The target was a PRD domain-containing protein from Bacillaceae: MVQVQERLKILLEANVITKEASKIAAEAADRLGAQAPQAPLDMLITHLATALTRLERGEELEAPPESMFKEVQQSVYLQNAMEEIRWVENRLGSILPEKEQKFLQLHYVSNFQQMGGRSL

The starting design was a 72-residue minibinder: SRRRRRRRIARALARLSPEERRELRNLARRFPRRLVEEFIREFVGDLGAPLRPDDAEDAEAVREFADELFRR

Predicted starting complex, target first:
């Protein structure tokens, strides 16, 4: 019964994320629909909201070399993940730093893989 | 203080739901260990317990957790 809205509320009340990050993250969750598996979705939305908050606060995420994400780049779901990330960037009005994009790709690919076992 | 930090990280990892642990195991089946370790670092940080990348105790905590995920 843990829902995306409750996760975001907890993070917002703890000042881990901002209101704008919470709003965008909730909209991103709605795009995936009711078929999204709960735990991968909660993990994705946590990262997205904190990533947007880091961007708003001028903070940087330390990230591994991009070669470490090779298996993510080879996923059949990468294009779906990139479509969602493009939506986030359009909604935000700016480009996400590459470090944030790589982890988002991993999160989205994982979600779509769980959903893809049921054919979207 | 080292002991307190180790317990804080262990507590953050212990708060993962059974479903979240299952998702991490799914990741461990699909992706190389070093990528999964970076995912763990990112996710623990998102839960409010940011790991220091240059801290040997933090790196050891992540490796120990990953050992359990990759044990089959």
């Amino acid at each position: 019964m843990v829902q995306v809205q409750e996760r975001l509320k907890i993070l917002l009340e703890a000042n881990v994320i901002t209101k704008e990050a919470s709003k965008i993250a909730a909209e991103a969750a709605d795009r995936l629909g009711a078929q999204a598996p709960q735990a991968p979705l909660d993990m994705l939305i946590t990262h997205l909201a904190t990533a947007l908050t880091r961007l708003e606060r001028g903070e940087e995420l330390e990230a591994p070399p991009e070669s470490m994400f090779k298996e993510v780049q080879q996923s059949v779901y990468l294009q779906n993940a990139m479509e969602e990330i493009r939506w986030v960037e359009n909604r935000l009005g700016s480009i996400l730093p590459e470090k944030e994009q790589k982890f988002l790709q991993l999160h989205y690919v994982s979600n779509f893989q769980q959903m893809g076992g049921r054919s979207l | 203080s080292r002991r307190r930090r180790r317990r804080r990280i262990a507590r953050a990892l212990a708060r993962l739901s059974p479903e979240e642990r299952r998702e991490l195991r799914n990741l461990a089946r699909r992706f190389p260990r070093r990528l999964v370790e970076e995912f763990i670092r990112e996710f623990v940080g998102d839960l409010g317990a940011p790991l220091r990348p240059d801290d040997a105790e933090d790196a050891e905590a992540v490796r120990e957790f990953a050992d359990e995920l990759f044990r089959r």

The site was a largely helical surface. The binder's second helix lay against target Pro40 and Met43, while its third ran past the target's nonpolar Met68, Phe103 and Leu106 to the polar His47, Thr50 and Arg54. All structures and binding outcomes here were computed, not measured.

The first variant, E23D, F31N, L35T and E38I, seemed to hurt predicted binding greatly, and no reliable pose emerged. Binder Glu23 had hydrogen-bonded to target Ser110 and Gln114, which a shorter aspartate might not reach. Asparagine and threonine also offered less nonpolar surface to target Leu106 than binder Phe31 and Leu35 had.

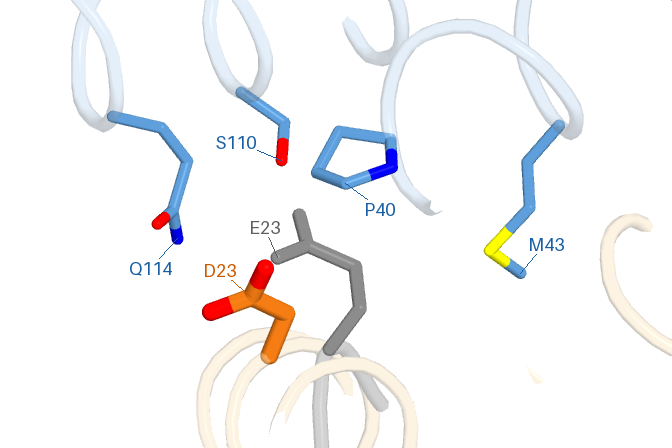
E23D near target Pro40, Met43, Ser110 and Gln114, with the old side chain gray, the new one orange and target residues blue. In every panel, a dashed line is a polar contact in that particular model; a bond that most other predictions lack is treated as absent in the text.

With E23L, F39L and P53N, predicted target engagement fell far below that of the starting design, and the binder's placement became uncertain. Leucine could not make binder Glu23's hydrogen bonds, and it lacked the ring that binder Phe39 had set against target Met43, Leu106 and His107. Either loss might have mattered.

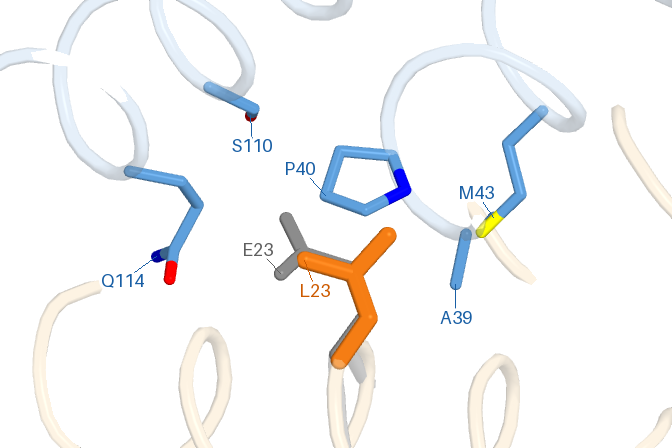
E23L beside target Pro40, Met43, Ser110 and Gln114.

P32H, R34H and F39H together were predicted to be strongly affinity-reducing, yielding no dependable complex. Binder Pro32 and Arg34 had rested on target Glu71 and Met68, respectively. Histidine kept a ring at position 39, but a smaller, more polar one, perhaps ill suited to target Met43 and Leu106.

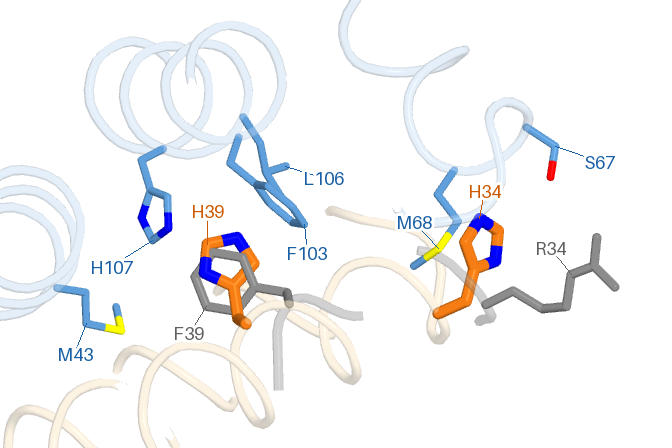
F39H and R34H with target Met43, Met68, Leu106 and His107.

Following E23Y, E42Q and F43V, the modelled complex showed improved binding, and this variant became the best design so far. Binder Tyr23 lay across target Pro40, Met43, Ser110 and Gln114, trading hydrogen bonds for broader packing, while binder Asn26 picked up a hydrogen bond to Gln114. Binder Gln42 stayed against target His47 and Phe103 without glutamate's hydrogen bonds, and the smaller Val43 still reached target Met43. The tyrosine's coverage may have outweighed the losses, including binder Asp46's salt bridge to target Arg54, but it was not tested alone.

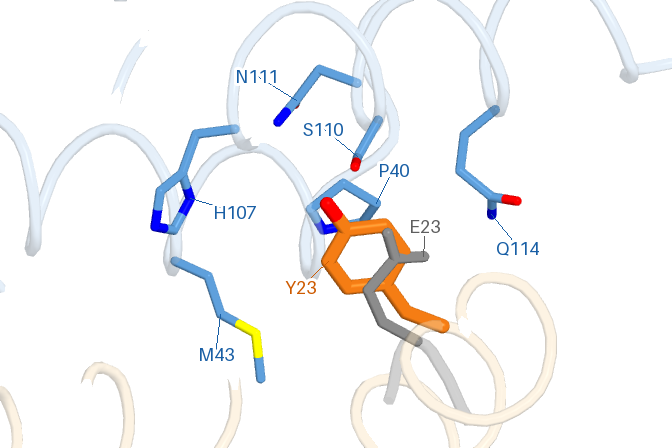
E23Y among target Pro40, Met43, Ser110 and Gln114.

E20Y, Y23V and L35F seemed to hurt predicted binding and were not kept. Binder Tyr20 added hydrogen bonds to target Arg7 and Asp42, and Val23 still covered target Pro40 and Met43 but no longer Ser110. Binder Phe35 lost leucine's contact with target Phe69, and Phe31 left target Val72. Poorer packing there may have offset the new bonds.

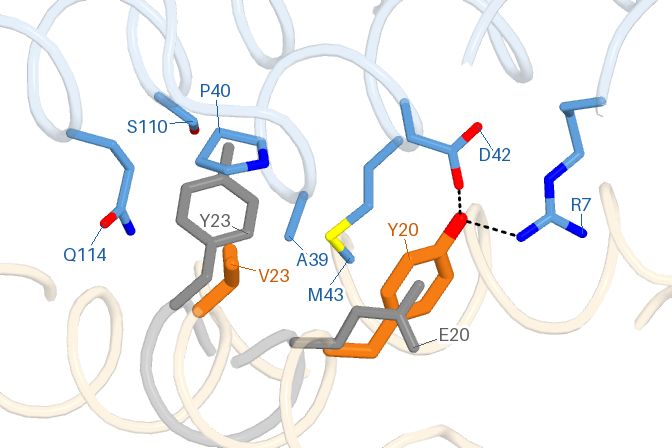
Y23V and E20Y with target Arg7, Pro40, Asp42 and Met43.

Under Y23F, L24K, L27A and F31Y, predicted engagement dropped sharply relative to the best design so far, with no trustworthy pose. The aromatic swaps only removed or added a hydroxyl. Lysine, however, put a charge where binder Leu24 had met target Met43, a plausible liability, and alanine trimmed binder Leu27, which had only grazed target Ser110.

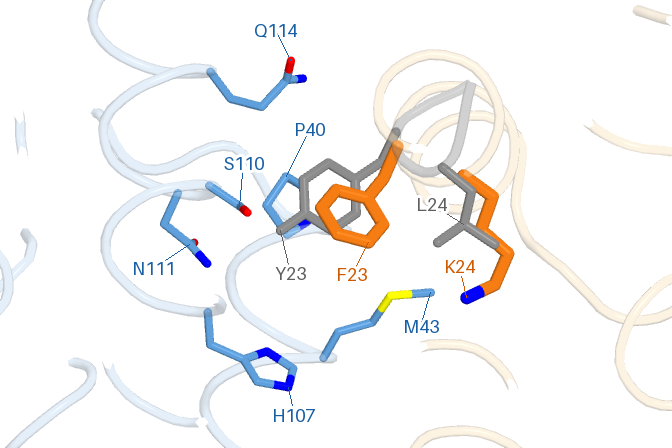
Y23F and L24K near target Pro40, Met43 and Ser110.

E38G, V43S and D46Y were affinity-reducing in the prediction. Binder Gly38 gave up glutamate's packing on target Pro64 and most of that on Phe103, and glycine tends to weaken helices. Binder Ser43 still touched target Met43. Binder Tyr46 leaned on target Thr50 but lost aspartate's hydrogen bonds to it and His47, which a new bond from binder Gln42 to target Arg54 apparently did not make up for.

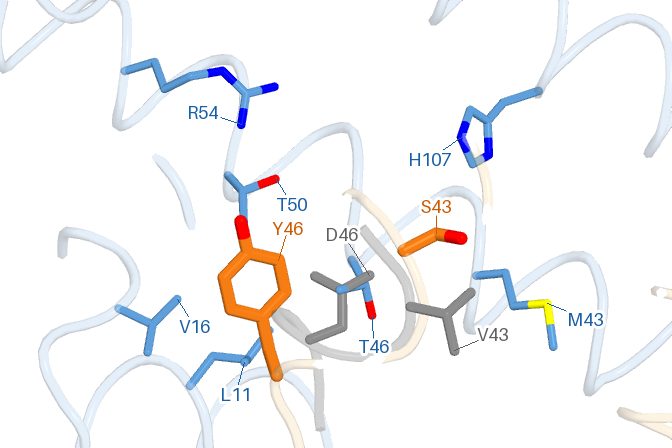
D46Y and V43S with target Met43, Thr46, Thr50 and Arg54.

After L16M, E19Y, Y23E and L24E, modelled binding was severely impaired and the pose unresolved. Glutamate at position 23 had been tolerated in the starting design, so the charge replacing binder Leu24 against target Met43 was more suspect. Binder Leu16 and Glu19 had also bordered this patch, at target Met43 and Ala39.

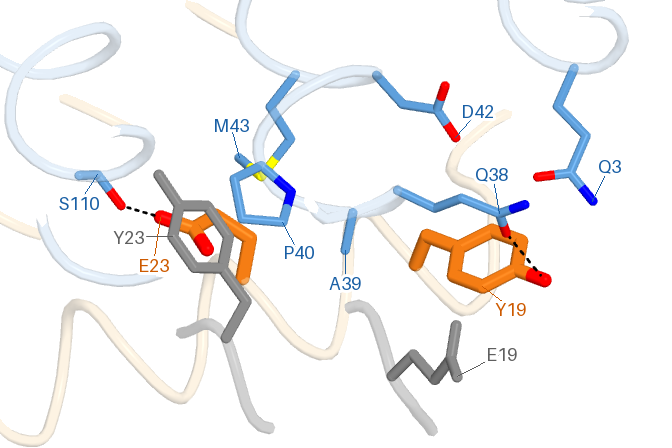
Y23E and E19Y near target Ala39, Pro40 and Met43.

E20F, R30W, F39L and Q42I appeared to hurt predicted binding badly, leaving no credible pose. The substitutions replaced polar binder residues near target Ala39, Gln113 and His47 with hydrophobic ones, and again removed binder Phe39's ring from target Leu106 and His107. Added hydrophobicity evidently did not ensure a fit.

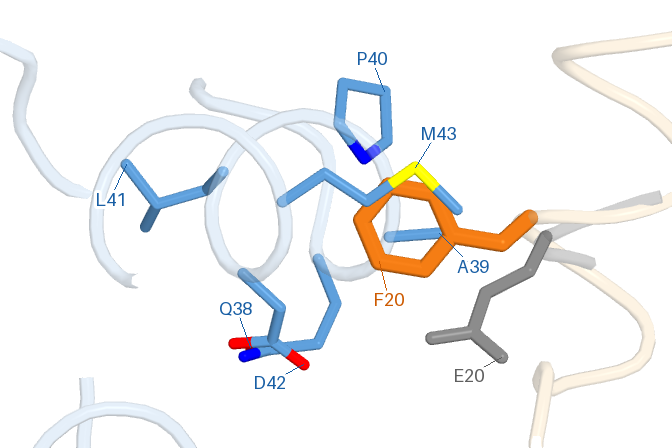
E20F beside target Ala39, Asp42 and Met43.

With L24M, L27R and R34M, computed engagement was greatly reduced and the binder had no clear placement. The earlier contacts explained little: methionine was a mild replacement for binder Leu24 on target Met43, and binder Leu27 and Arg34 had scarcely met the target.

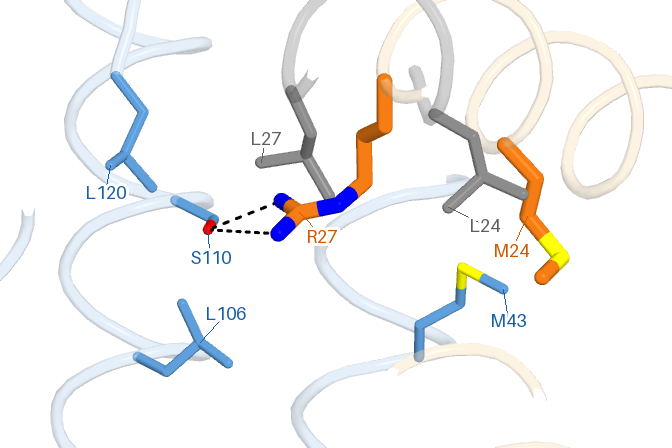
L27R and L24M with target Met43, Leu106 and Ser110.

L35S, Q42L and D46L were predicted to reduce affinity steeply, and no convincing complex formed. Serine shrank binder Leu35, which had lain against target Met68, Phe69 and Leu106. The new leucines left no polar group at either position facing target His47, and Leu46 could not reproduce aspartate's hydrogen bonds to that residue and Thr50.

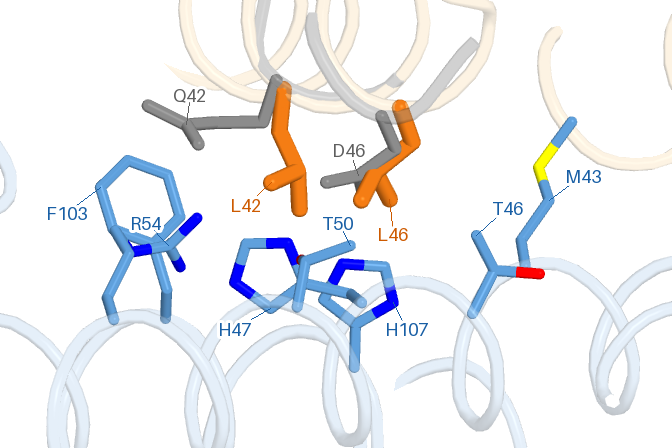
D46L and Q42L facing target His47, Thr50 and Phe103.

Following E20W, P32N, F39T and Q42L, the model showed heavily impaired binding without a settled pose. Threonine was probably too small to fill binder Phe39's place at target Leu106 and His107. The bulky tryptophan near target Ala39, or the loss of binder Pro32's loop rigidity or Gln42's amide, could also have contributed.

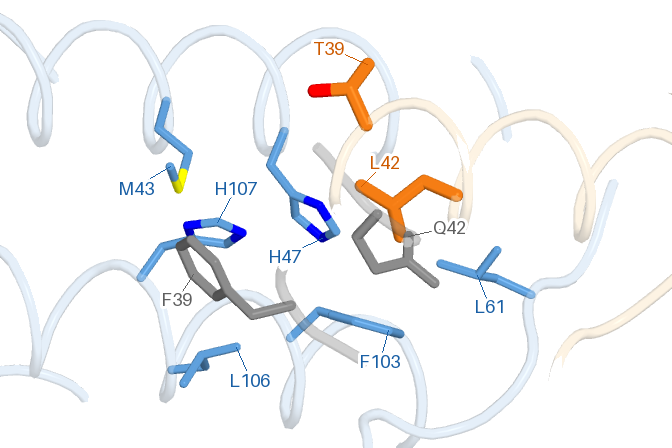
Q42L and F39T with target His47, Phe103, Leu106 and His107.

E20K, L27Q, D46N and P53L seemed very damaging to predicted binding, and the pose could not be trusted. Lysine reversed binder Glu20's charge near target Arg7, its salt-bridge partner in the starting design. Asparagine kept binder Asp46's shape but removed its charge near target Arg54. Electrostatics was thus one possible cause.

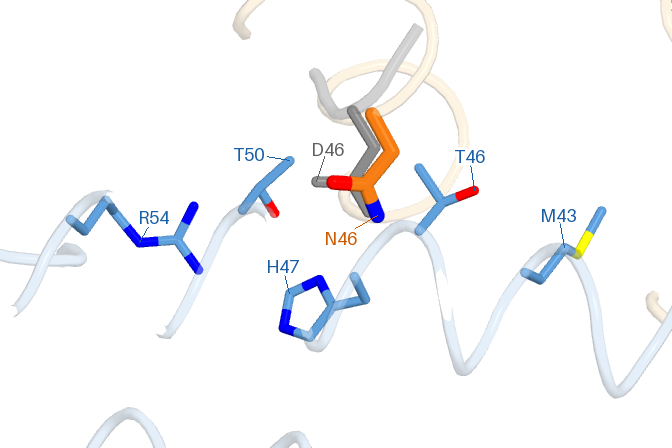
D46N near target His47, Thr50 and Arg54.

For L24F, L27W, P32Q and P53M, predicted engagement was far below the best design so far, again with no reliable pose. Larger rings at binder positions 24 and 27 may have crowded the approach to target Met43 and Ser110, while replacing the prolines may have loosened the binder's loops.

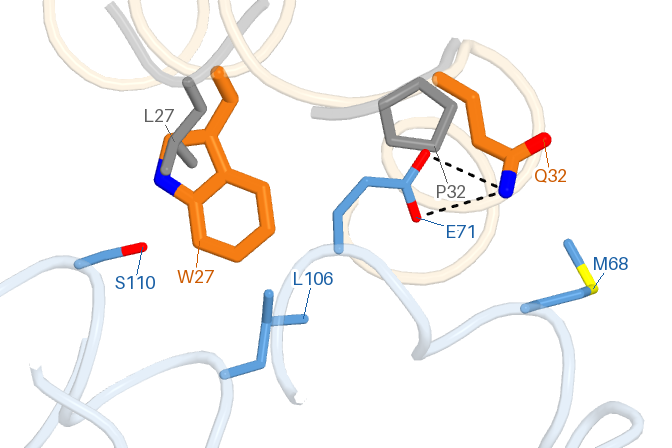
P32Q and L27W with target Met68, Glu71, Leu106 and Ser110.

E20Q, L35Y and F39L were computed to be strongly affinity-reducing and gave no dependable placement. Binder Glu20 lost its charge, and an aromatic ring was in effect moved from position 39 to 35. Both positions had contacted target Leu106, but tyrosine apparently could not stand in for binder Phe39.

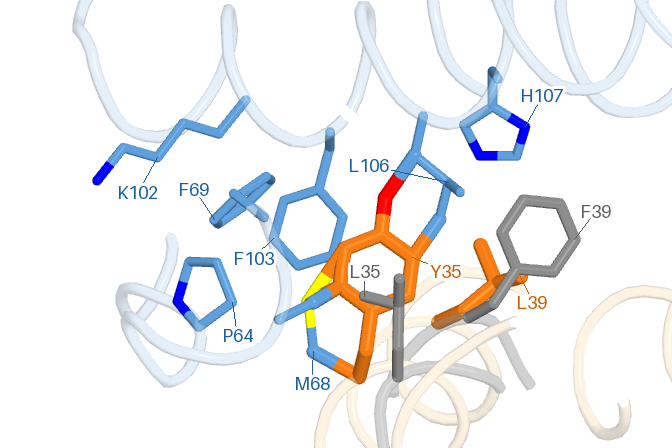
L35Y and F39L among target Met68, Phe69, Leu106 and His107.

After L35D, E38Q and L51R, the modelled complex showed greatly improved binding, making this the best design so far. The pose shifted. Where binder Leu35 had packed on target Met68, Phe69 and Leu106, Asp35 met target Pro65 and hydrogen-bonded to Ser67, including its backbone. Aspartate often caps the exposed amides at the start of a helix, which may explain the fit. Binder Gln38, formerly a glutamate on target Pro64 and Phe103, bonded to the backbone of target Ala63.

Binder Arg51 formed a salt bridge with target Glu62 where leucine had made no lasting contact, and binder Arg30 gained one with target Glu71. Together the substitutions plausibly matched this acidic stretch better, though none was isolated.

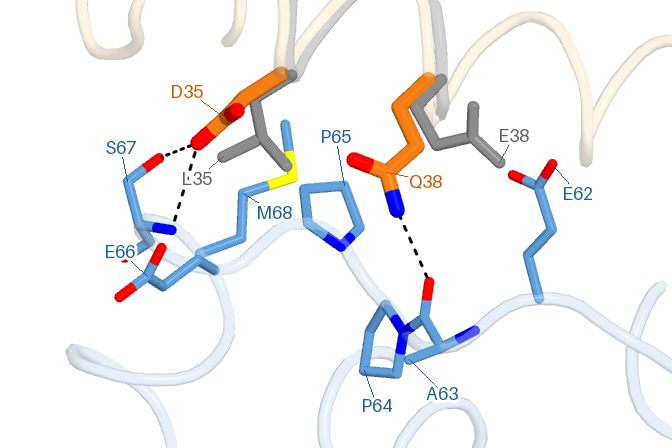
L35D and E38Q along target Ala63, Pro65 and Ser67.

R5L, Y23V, R52V and D58E seemed to help predicted binding further and were kept. Binder Val23 retained the packing on target Pro40 and Met43 but lost tyrosine's hydrogen bond to Ser110. Binder Phe39 gained contact with target Met43 and Leu106, while Leu24 left Met43. The other substituted positions had no persistent target contact, and Y23V had earlier been part of a poorer variant, so the source of the gain was unclear.

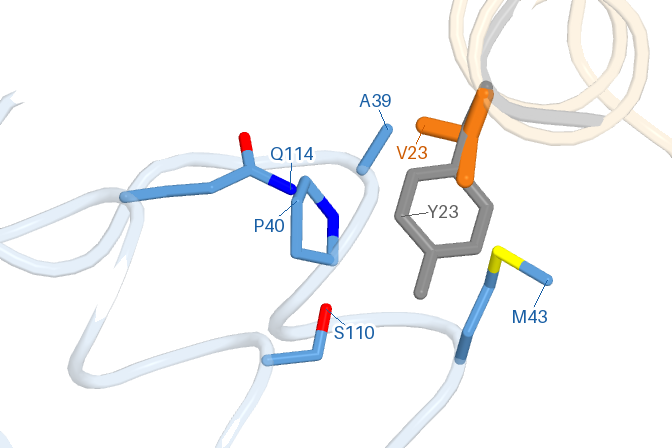
Y23V beside target Pro40, Met43 and Ser110.

That variant was the best overall, with a confidently modelled interface and predicted binding far better than at the start. It carried R5L, E23V, L35D, E38Q, E42Q, F43V, L51R, R52V and D58E: SRRRLRRRIARALARLSPEERRVLRNLARRFPRRDVEQFIRQVVGDLGAPRVPDDAEEAEAVREFADELFRR

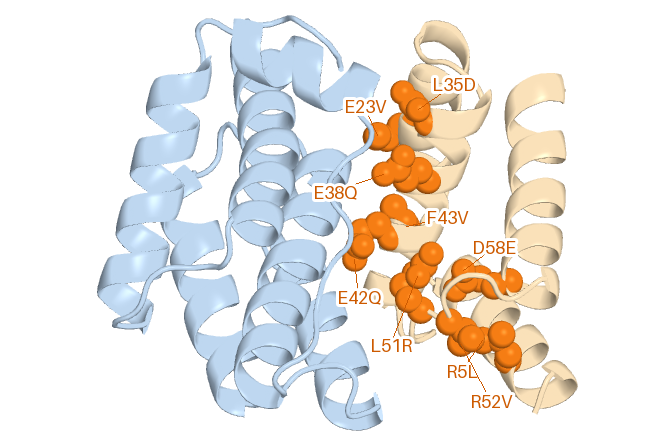
The final complex, with the target pale blue, the binder pale orange and side chains that differ from the start as orange spheres.

The predictions favored a nonpolar center flanked by polar anchors, although grouped substitutions made each position's role an inference. At the center, binder Phe39 contacted target Met43, Met68, Phe103, Leu106 and His107, with Leu27 and Phe31 also on Met68. Valine sufficed at position 23 over target Pro40 and Met43. Around these, the models favored binder Asp46 against target His47, Thr50 and Arg54, with Gln42 alongside; Asp35 and Gln38 bonding to the target's Ala63–Ser67 stretch; and opposite charges pairing binder Glu20, Arg30 and Arg51 with target Arg7, Glu71 and Glu62, respectively.

The predictions argued against hydrophobic replacements at binder positions 42 and 46, and against replacing Phe39, Glu20, Leu24, Leu27 or the loop prolines, since every variant that did so fared worse. At position 35 they favored aspartate in the shifted pose, while variants with serine, threonine or an aromatic ring there all lost ground.